Nanobody variants against the strand face of NapD

The nanobody covered a face of the Xanthomonadales chaperone NapD built mostly from β-strands. Leucine, isoleucine and valine side chains formed a hydrophobic patch there, bordered by polar and charged residues, many of them acidic. All structures and outcomes here were model predictions, and experiments might show something different.

Target sequence: MSQPGDDELHIASFVIQHRIDAAEGLATAIAASPELELAIPGETRSVVLCESADRYAVMDRIEQLRAVPGVLNVLLVYHHAEPRDALEAEVEARPETNLAGVHP

Starting nanobody, numbered sequentially rather than by an antibody scheme: EVQLVESGGGVVQPGGSLRLSCAASGSDFIILLAFWYRQAAGIERELIATIRLSGITNYVDSVKGRFTISRDNSENTMYLQMNSLRAEDTGLYYCAALALVGGPIDDYWGQGTLVTVSS

The predicted pose of the binder on its target:
């Protein structure tokens, strides 16, 4: 039985800190993922948008991006939250080591 | 800061059409993503459509084929063309934008424009 279509849209934005030599690999990984858009490419700091009908996509894409060689931090700077009352826990990034996601 | 102002709401019969506009103003901003929400009385607000800076769009199933989101980046204006309107489309329609303003990335919201679909 097929799953229902796209009844919900989930939105996140990430700021990614990375080495200069990781910029191309990061761009390639993002281009392969239709849920992601490299909105503002940078030499060491890039802005990424994530849109998906799948509520787990945000965490899955964070894990994917953290695994790209040369990515230092993936900072969740926006997620699909109430505009008036955004009382959600933050995902903390650490240098040199990917950090497993922390849920609110 | 970015300010969003919606217009185009009104009263329309079932099967009718409306076009909503959302004008963005401010200094030194880039809208990374524009979106429309709607909220019926007594119900949580619902994200219904998005449009990326690239022009890629996404819709929830309940409006697919009936609503079209678009944007004019040169005028910083977003639109929602609503066709084949139904009574359940009645609600307050908010424009919102995720924007880079100087350095930080924040969301910005309009005040809403009311759409009433009734016979």
């Amino acid at each position: 039985m097929s799953q229902p279509g796209d009844d919900e849209l989930h939105i996140a934005s990430f700021v990614i800190q990375h080495r200069i030599d990781a910029a191309e690999g990061l761009a390639t990984a993002i281009a392969a993922s239709p849920e992601l858009e490299l909105a503002i490419p940078g030499e060491t700091r890039s802005v990424v948008l994530c849109e998906s009908a799948d509520r787990y996509a945000v965490m899955d894409r964070i894990e994917q991006l953290r695994a790209v060689p040369g990515v230092l931090n993936v900072l969740l700077v926006y997620h699909h939250a109430e505009p008036r009352d955004a009382l959600e826990a933050e995902v903390e990034a650490r240098p040199e080591t990917n950090l497993a996601g922390v849920h609110p | 800061e970015v300010q969003l102002v919606e217009s185009g709401g009104g009263v329309v019969q079932p099967g009718g059409s409306l076009r909503l506009s959302c004008a963005a103003s401010g200094s030194d901003f880039i809208i990374l993503l524009a979106f429309w929400y709607r909220q019926a009385a007594g119900i949580e607000r619902e994200l219904i459509a998005t449009i990326r800076l690239s022009g890629i769009t996404n819709y929830v199933d309940s409006v697919k084929g009936r609503f079209t989101i678009s944007r004019d980046n040169s005028e910083n204006t977003m639109y929602l063309q609503m066709n084949s309107l139904r009574a359940e489309d009645t609600g307050l329609y908010y424009c919102a934008a995720l924007a880079l303003v100087g350095g930080p990335i924040d969301d910005y919201w309009g005040q809403g424009t009311l759409v009433t679909v009734s016979s």

At the start, binder Leu33 and Phe35 in CDR1 rested on target Ile11. Thr50, Arg52 and Ser54 in CDR2 engaged target Glu37 and Glu51, while CDR3 reached target Val47 and Tyr78. Each mutant was made from, and compared with, the best design so far, called the reference.

1. L33D with R52Y was predicted to make the binder far less potent than the starting reference. Binder Leu33 had lain against target Ile11 and Leu49, and Arg52 had formed salt bridges to target Glu37 and Glu51. The mutant could not be placed reliably. Burying a carboxylate and removing a positive charge between two glutamates could each have been costly.

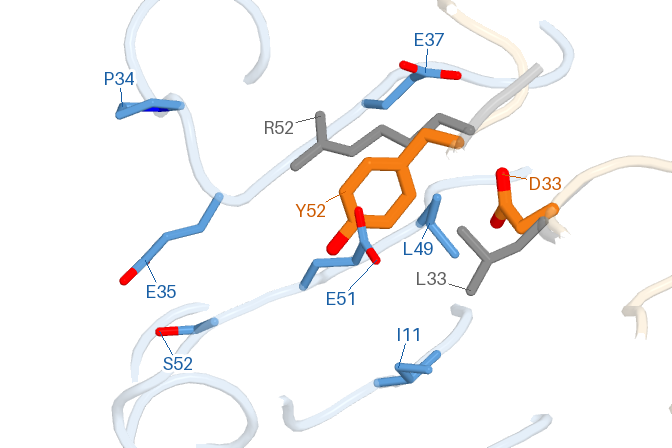
L33D and R52Y overlaid on the earlier pose, with old side chains gray, new ones orange and target residues, including Ile11, Glu37, Leu49 and Glu51, blue. Each close-up shows one of several predicted models, with close polar atoms joined by dashes; some don't hold up in repeat predictions, and the text doesn't count them.

2. For L100E, the computed outcome was positive for binding. Leu100 in CDR3 had no persistent partner, whereas the glutamate lay against target Ile40 and formed a salt bridge with target Arg45. The binder shifted, and its Gly103 gained a backbone hydrogen bond to the same arginine. The charge pairing probably anchored the loop, and this mutant became the reference.

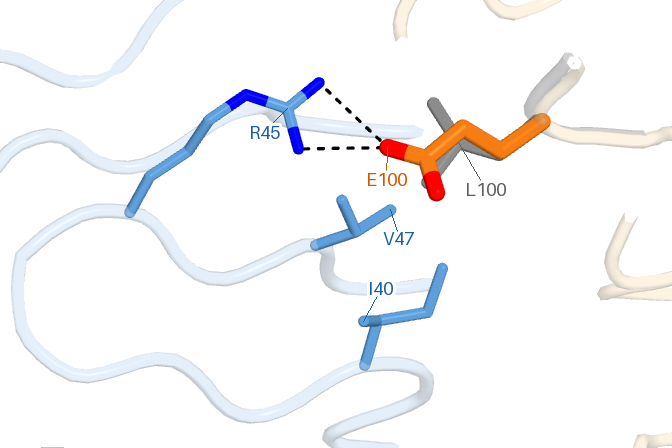
L100E beside target Ile40, Arg45 and Val47, with the old binder overlaid on the new pose.

3. F35L, R52Y and G103S together were modelled as highly detrimental to binding. In the reference, binder Phe35 touched target Ile11, Arg52 paired with target Glu51, and Gly103 bonded to target Arg45. No dependable complex emerged. Losing the binder's arginine was again a plausible cause, though the smaller residue at 35 or a less flexible CDR3 could have contributed.

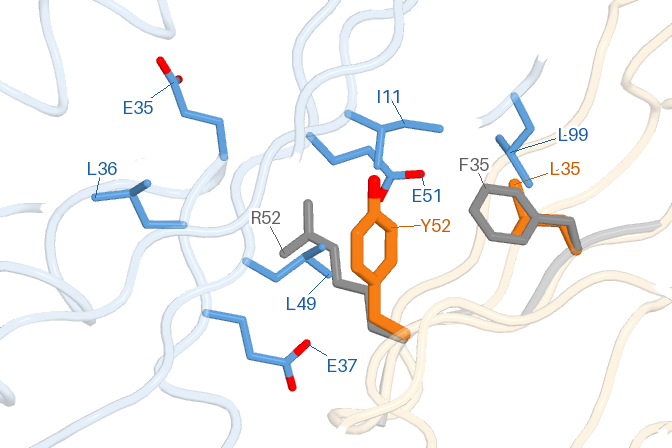
F35L and R52Y on the earlier pose, near target Ile11, Glu37, Leu49 and Glu51.

4. Relative to the reference, D106F weakened the predicted association. Asp106 in CDR3 had touched Pro104, the target's last residue, but the phenylalanine found no lasting contact. The binder moved, bringing its Asn58 against target Glu51. An aromatic ring with nothing to cover presumably offered little in return for the aspartate.

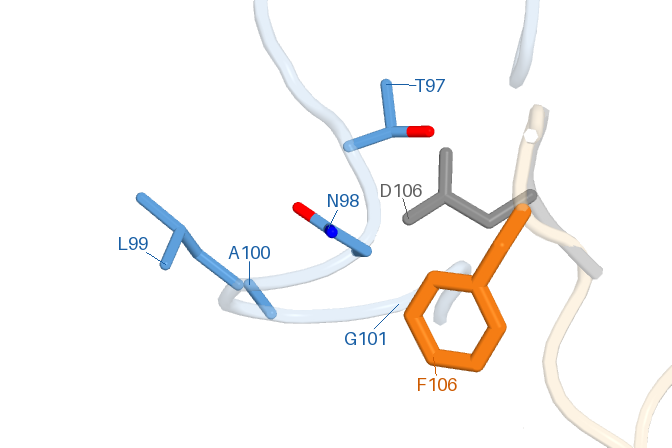
D106F near target residues Thr97 to Gly101, with the old binder overlaid on the new pose.

5. L33M, F35Y and E100L were expected to weaken binding greatly. They altered both CDR1 residues on target Ile11 and removed the charge that paired with target Arg45, leaving the binding geometry uncertain. The return to Leu100 undid an earlier gain, but the starting design had been workable with that leucine, so the CDR1 swaps probably added to the loss.

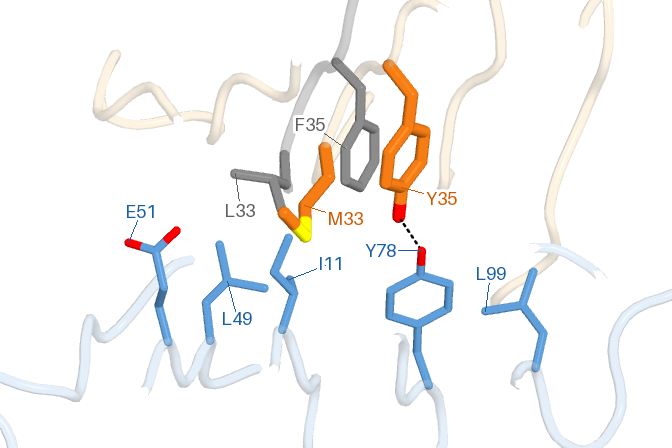
L33M and F35Y with target Ile11, Leu49, Glu51 and Tyr78.

6. F35Y with S54G rendered the binder far less potent in the prediction. Binder Phe35 had sat on target Ile11, and Ser54 had hydrogen-bonded to target Glu37 through both backbone and side chain. The new contacts could not be established. Tyrosine may have pushed a hydroxyl into a nonpolar spot, while glycine removed one that had a partner.

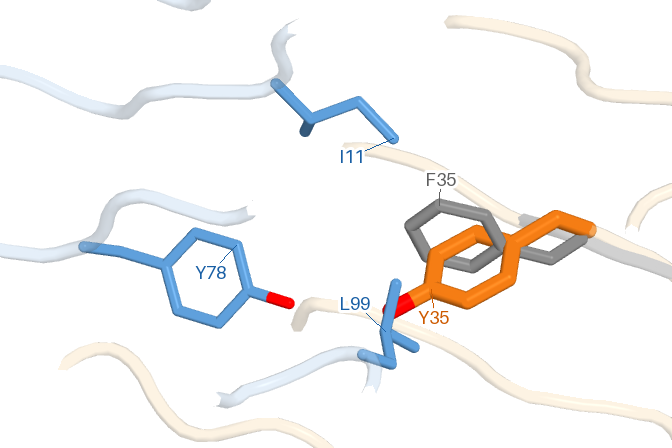
F35Y on the earlier pose, near target Ile11, Tyr78 and Leu99.

7. For L33A, F35W and E100T, the computed outcome was strongly negative, with no well-defined complex. Alanine was probably too short to cover target Ile11 and Leu49 as leucine had, and tryptophan may have crowded Ile11. Threonine could not keep the salt bridge to target Arg45. These effects could not be separated.

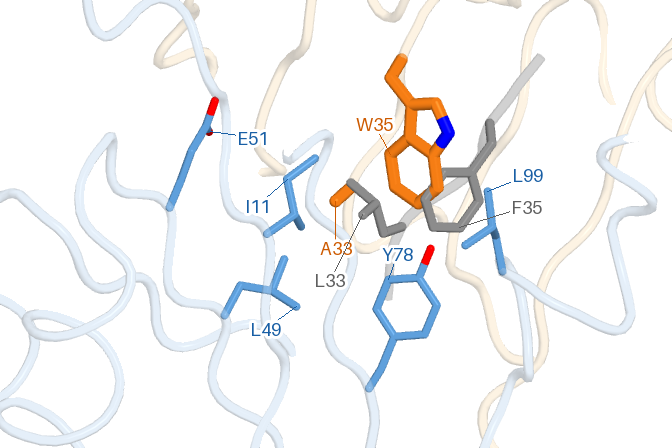
L33A and F35W with target Ile11, Leu49, Glu51 and Tyr78.

8. L33Y with R52L was predicted to be very detrimental to binding. Binder Leu33 and Arg52 had both leaned on target Leu49, and the arginine had also bonded to target Glu51 and the backbone of Pro34. The mutant had no trustworthy placement. Leucine could supply neither polar interaction, and tyrosine may have been too bulky next to it.

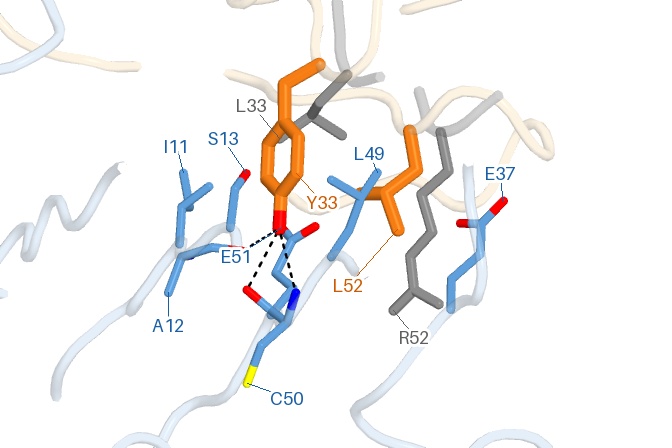
L33Y and R52L with target Ile11, Glu37, Leu49 and Glu51.

9. I30L with R52Y sharply weakened the modelled association. Binder Ile30 had touched target Ile40, but the complex was too uncertain to show whether leucine did too. That swap was conservative, so suspicion fell on the lost salt bridge from Arg52 to target Glu51. Arg52 was never changed alone, however.

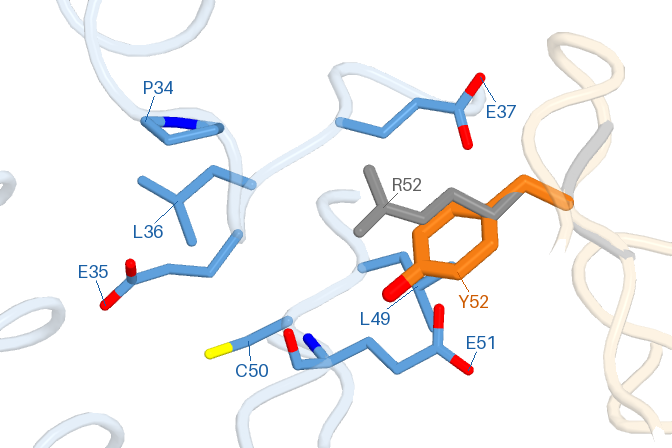
R52Y on the earlier pose, near target Pro34, Glu37, Leu49 and Glu51.

10. I105F was expected to weaken binding severely. Ile105 in CDR3 had nestled against target Val47 and Val77, and this swap alone left the binder without a convincing position. Since both side chains were hydrophobic, the likely problem was shape, with a broad, rigid ring replacing a compact, branched group.

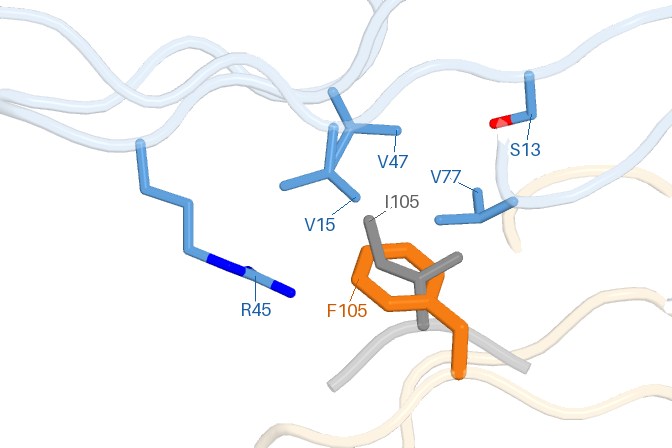
I105F with target Ser13, Val15, Arg45, Val47 and Val77.

11. L98W with G103E was predicted to make the binder less potent. Binder Leu98 had touched target Tyr78, while tryptophan also reached target Ile11, Ala12, Ser13, Leu49 and His80. Glu103 lost the bond that glycine had made to target Arg45. As the binder shifted, its Arg52 gained a salt bridge to target Glu37 and its Asp106 a hydrogen bond to Tyr78, but Leu33 and Arg52 both came off Leu49. The large ring may have displaced better packing than it supplied.

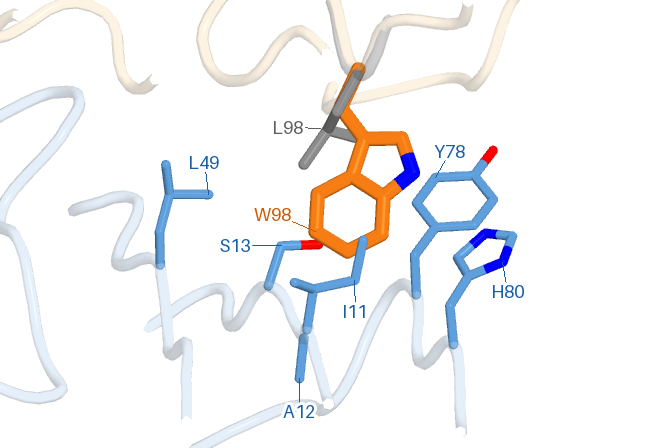
L98W among target Ile11, Ser13, Leu49, Tyr78 and His80, with the old binder overlaid on the new pose.

12. For T50K, S54D and D107A, the computed effect on binding was heavily negative. The original binder residues had hydrogen-bonded to target Glu51, Glu37 and Tyr78, respectively, and no clear arrangement replaced them. Lysine may have been too long despite its suitable charge, aspartate probably repelled Glu37, and alanine had no side-chain group to bond with Tyr78.

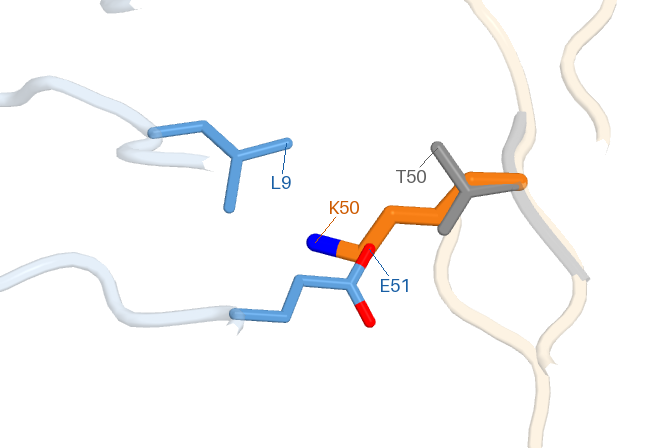
T50K on the earlier pose, near target Leu9 and Glu51.

13. E100R was modelled as highly detrimental to binding, and the binder's position became uncertain. Glu100 had rested on target Ile40 and paired with target Arg45, so the swap presumably turned attraction into repulsion. The single swaps at this position fitted that reading, with glutamate ahead of neutral leucine and far ahead of arginine.

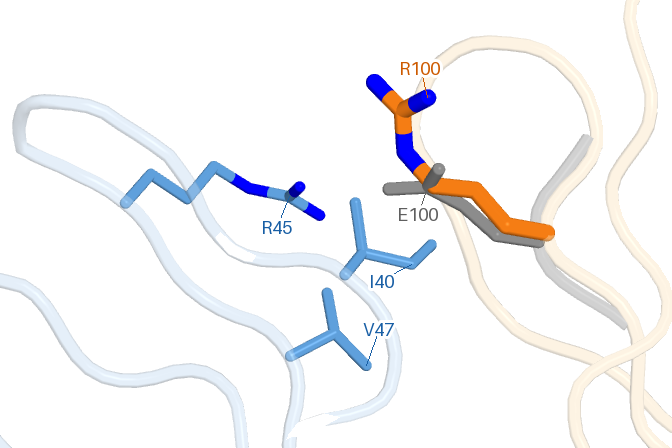
E100R on the earlier pose, near target Ile40, Arg45 and Val47.

14. L33I, L53K and G103E greatly strengthened the predicted association, and all were carried into the new reference. Binder Ile33 kept target Ile11 and Leu49 and added Glu51. Leu53 had rested on target Ala39, whereas lysine only grazed it and Glu37. Glu103 merely brushed target Arg45, where glycine had made a hydrogen bond. Binder Leu32 moved from target Ile40 to Ala39, and Arg52 gained a salt bridge to Glu37. These modest changes did not readily explain so large a gain, although both new charges lay near opposite charges on the target. No single swap could be credited.

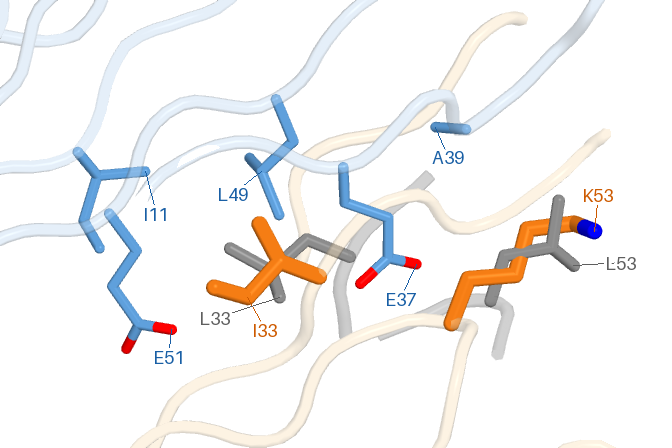
L33I and L53K with target Ile11, Glu37, Ala39, Leu49 and Glu51.

15. I33L with N58W was expected to improve binding, and this mutant became the reference. Binder Leu33 kept the same partners as isoleucine, and Trp58 lay on target Leu9 as asparagine had. Binder Lys53 gained a hydrogen bond to the backbone of target Ala39, and framework Leu47 reached target Glu82. The indole plausibly covered Leu9 better than a small amide, though that swap was not tested alone.

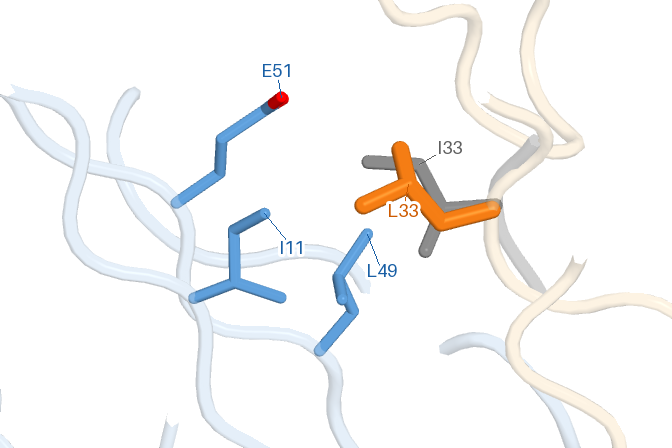
I33L with target Ile11, Leu49 and Glu51.

16. L33Y with W58L left the binder far less potent in the prediction. Binder Tyr33 still touched target Ile11 and Leu49 and now hydrogen-bonded to Glu51, while Leu58 stayed on target Leu9. The binder shifted, however. Its Leu32 left target Ala39 for Ile40 and Leu49, Lys53 settled against Ala39, and framework Tyr37 lost its hydrogen bond to target His80. A wedging tyrosine or thinner cover of Leu9 may have outweighed both the new bond and the relief of a like-charge approach between binder Glu44 and target Asp85.

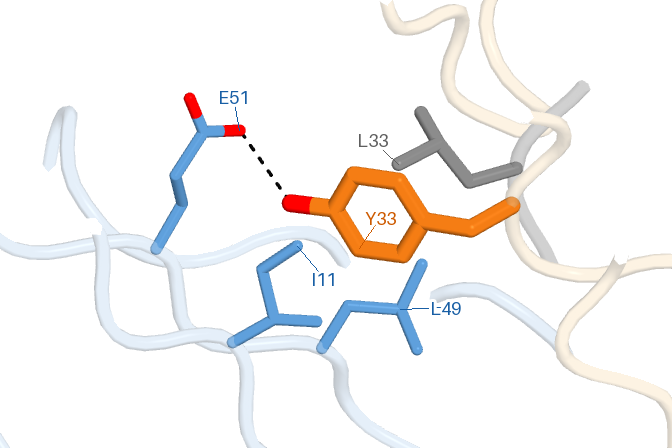
L33Y with target Ile11, Leu49 and Glu51.

The best design overall was mutant 15, which differed from the start by L53K, N58W, L100E and G103E. Its interface was modelled with confidence, and its predicted binding was far better than that of the starting nanobody.

Final sequence: EVQLVESGGGVVQPGGSLRLSCAASGSDFIILLAFWYRQAAGIERELIATIRKSGITWYVDSVKGRFTISRDNSENTMYLQMNSLRAEDTGLYYCAALAEVGEPIDDYWGQGTLVTVSS

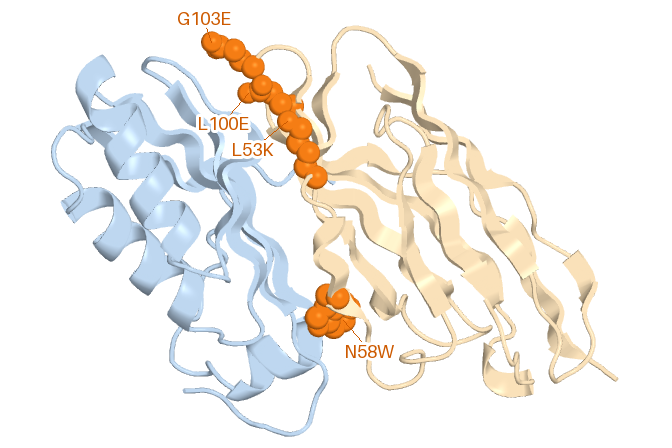
The whole final complex, with the target pale blue, the binder pale orange and the side chains that differ from the start as orange spheres.

The predictions favored a binder that covered the hydrophobic strands with closely fitting side chains: leucine or isoleucine at 33 on target Ile11 and Leu49, phenylalanine at 35 on Ile11, leucine at 98 on Tyr78, and isoleucine at 105 on Val47 and Val77. Tryptophan at 58, over target Leu9, was part of the best combination.

Around that patch they favored complementary polar groups, most clearly glutamate at 100 opposite target Arg45. With less direct support, they favored arginine at 52 between target Glu37 and Glu51, small hydroxyl residues at 50 and 54, aspartate at 107 by target Tyr78, and lysine at 53 together with glutamate at 103. They argued against arginine at 100 and phenylalanine at 105 or 106 and, from combined swaps only, against replacing Arg52 or putting larger aromatics at 33, 35 or 98.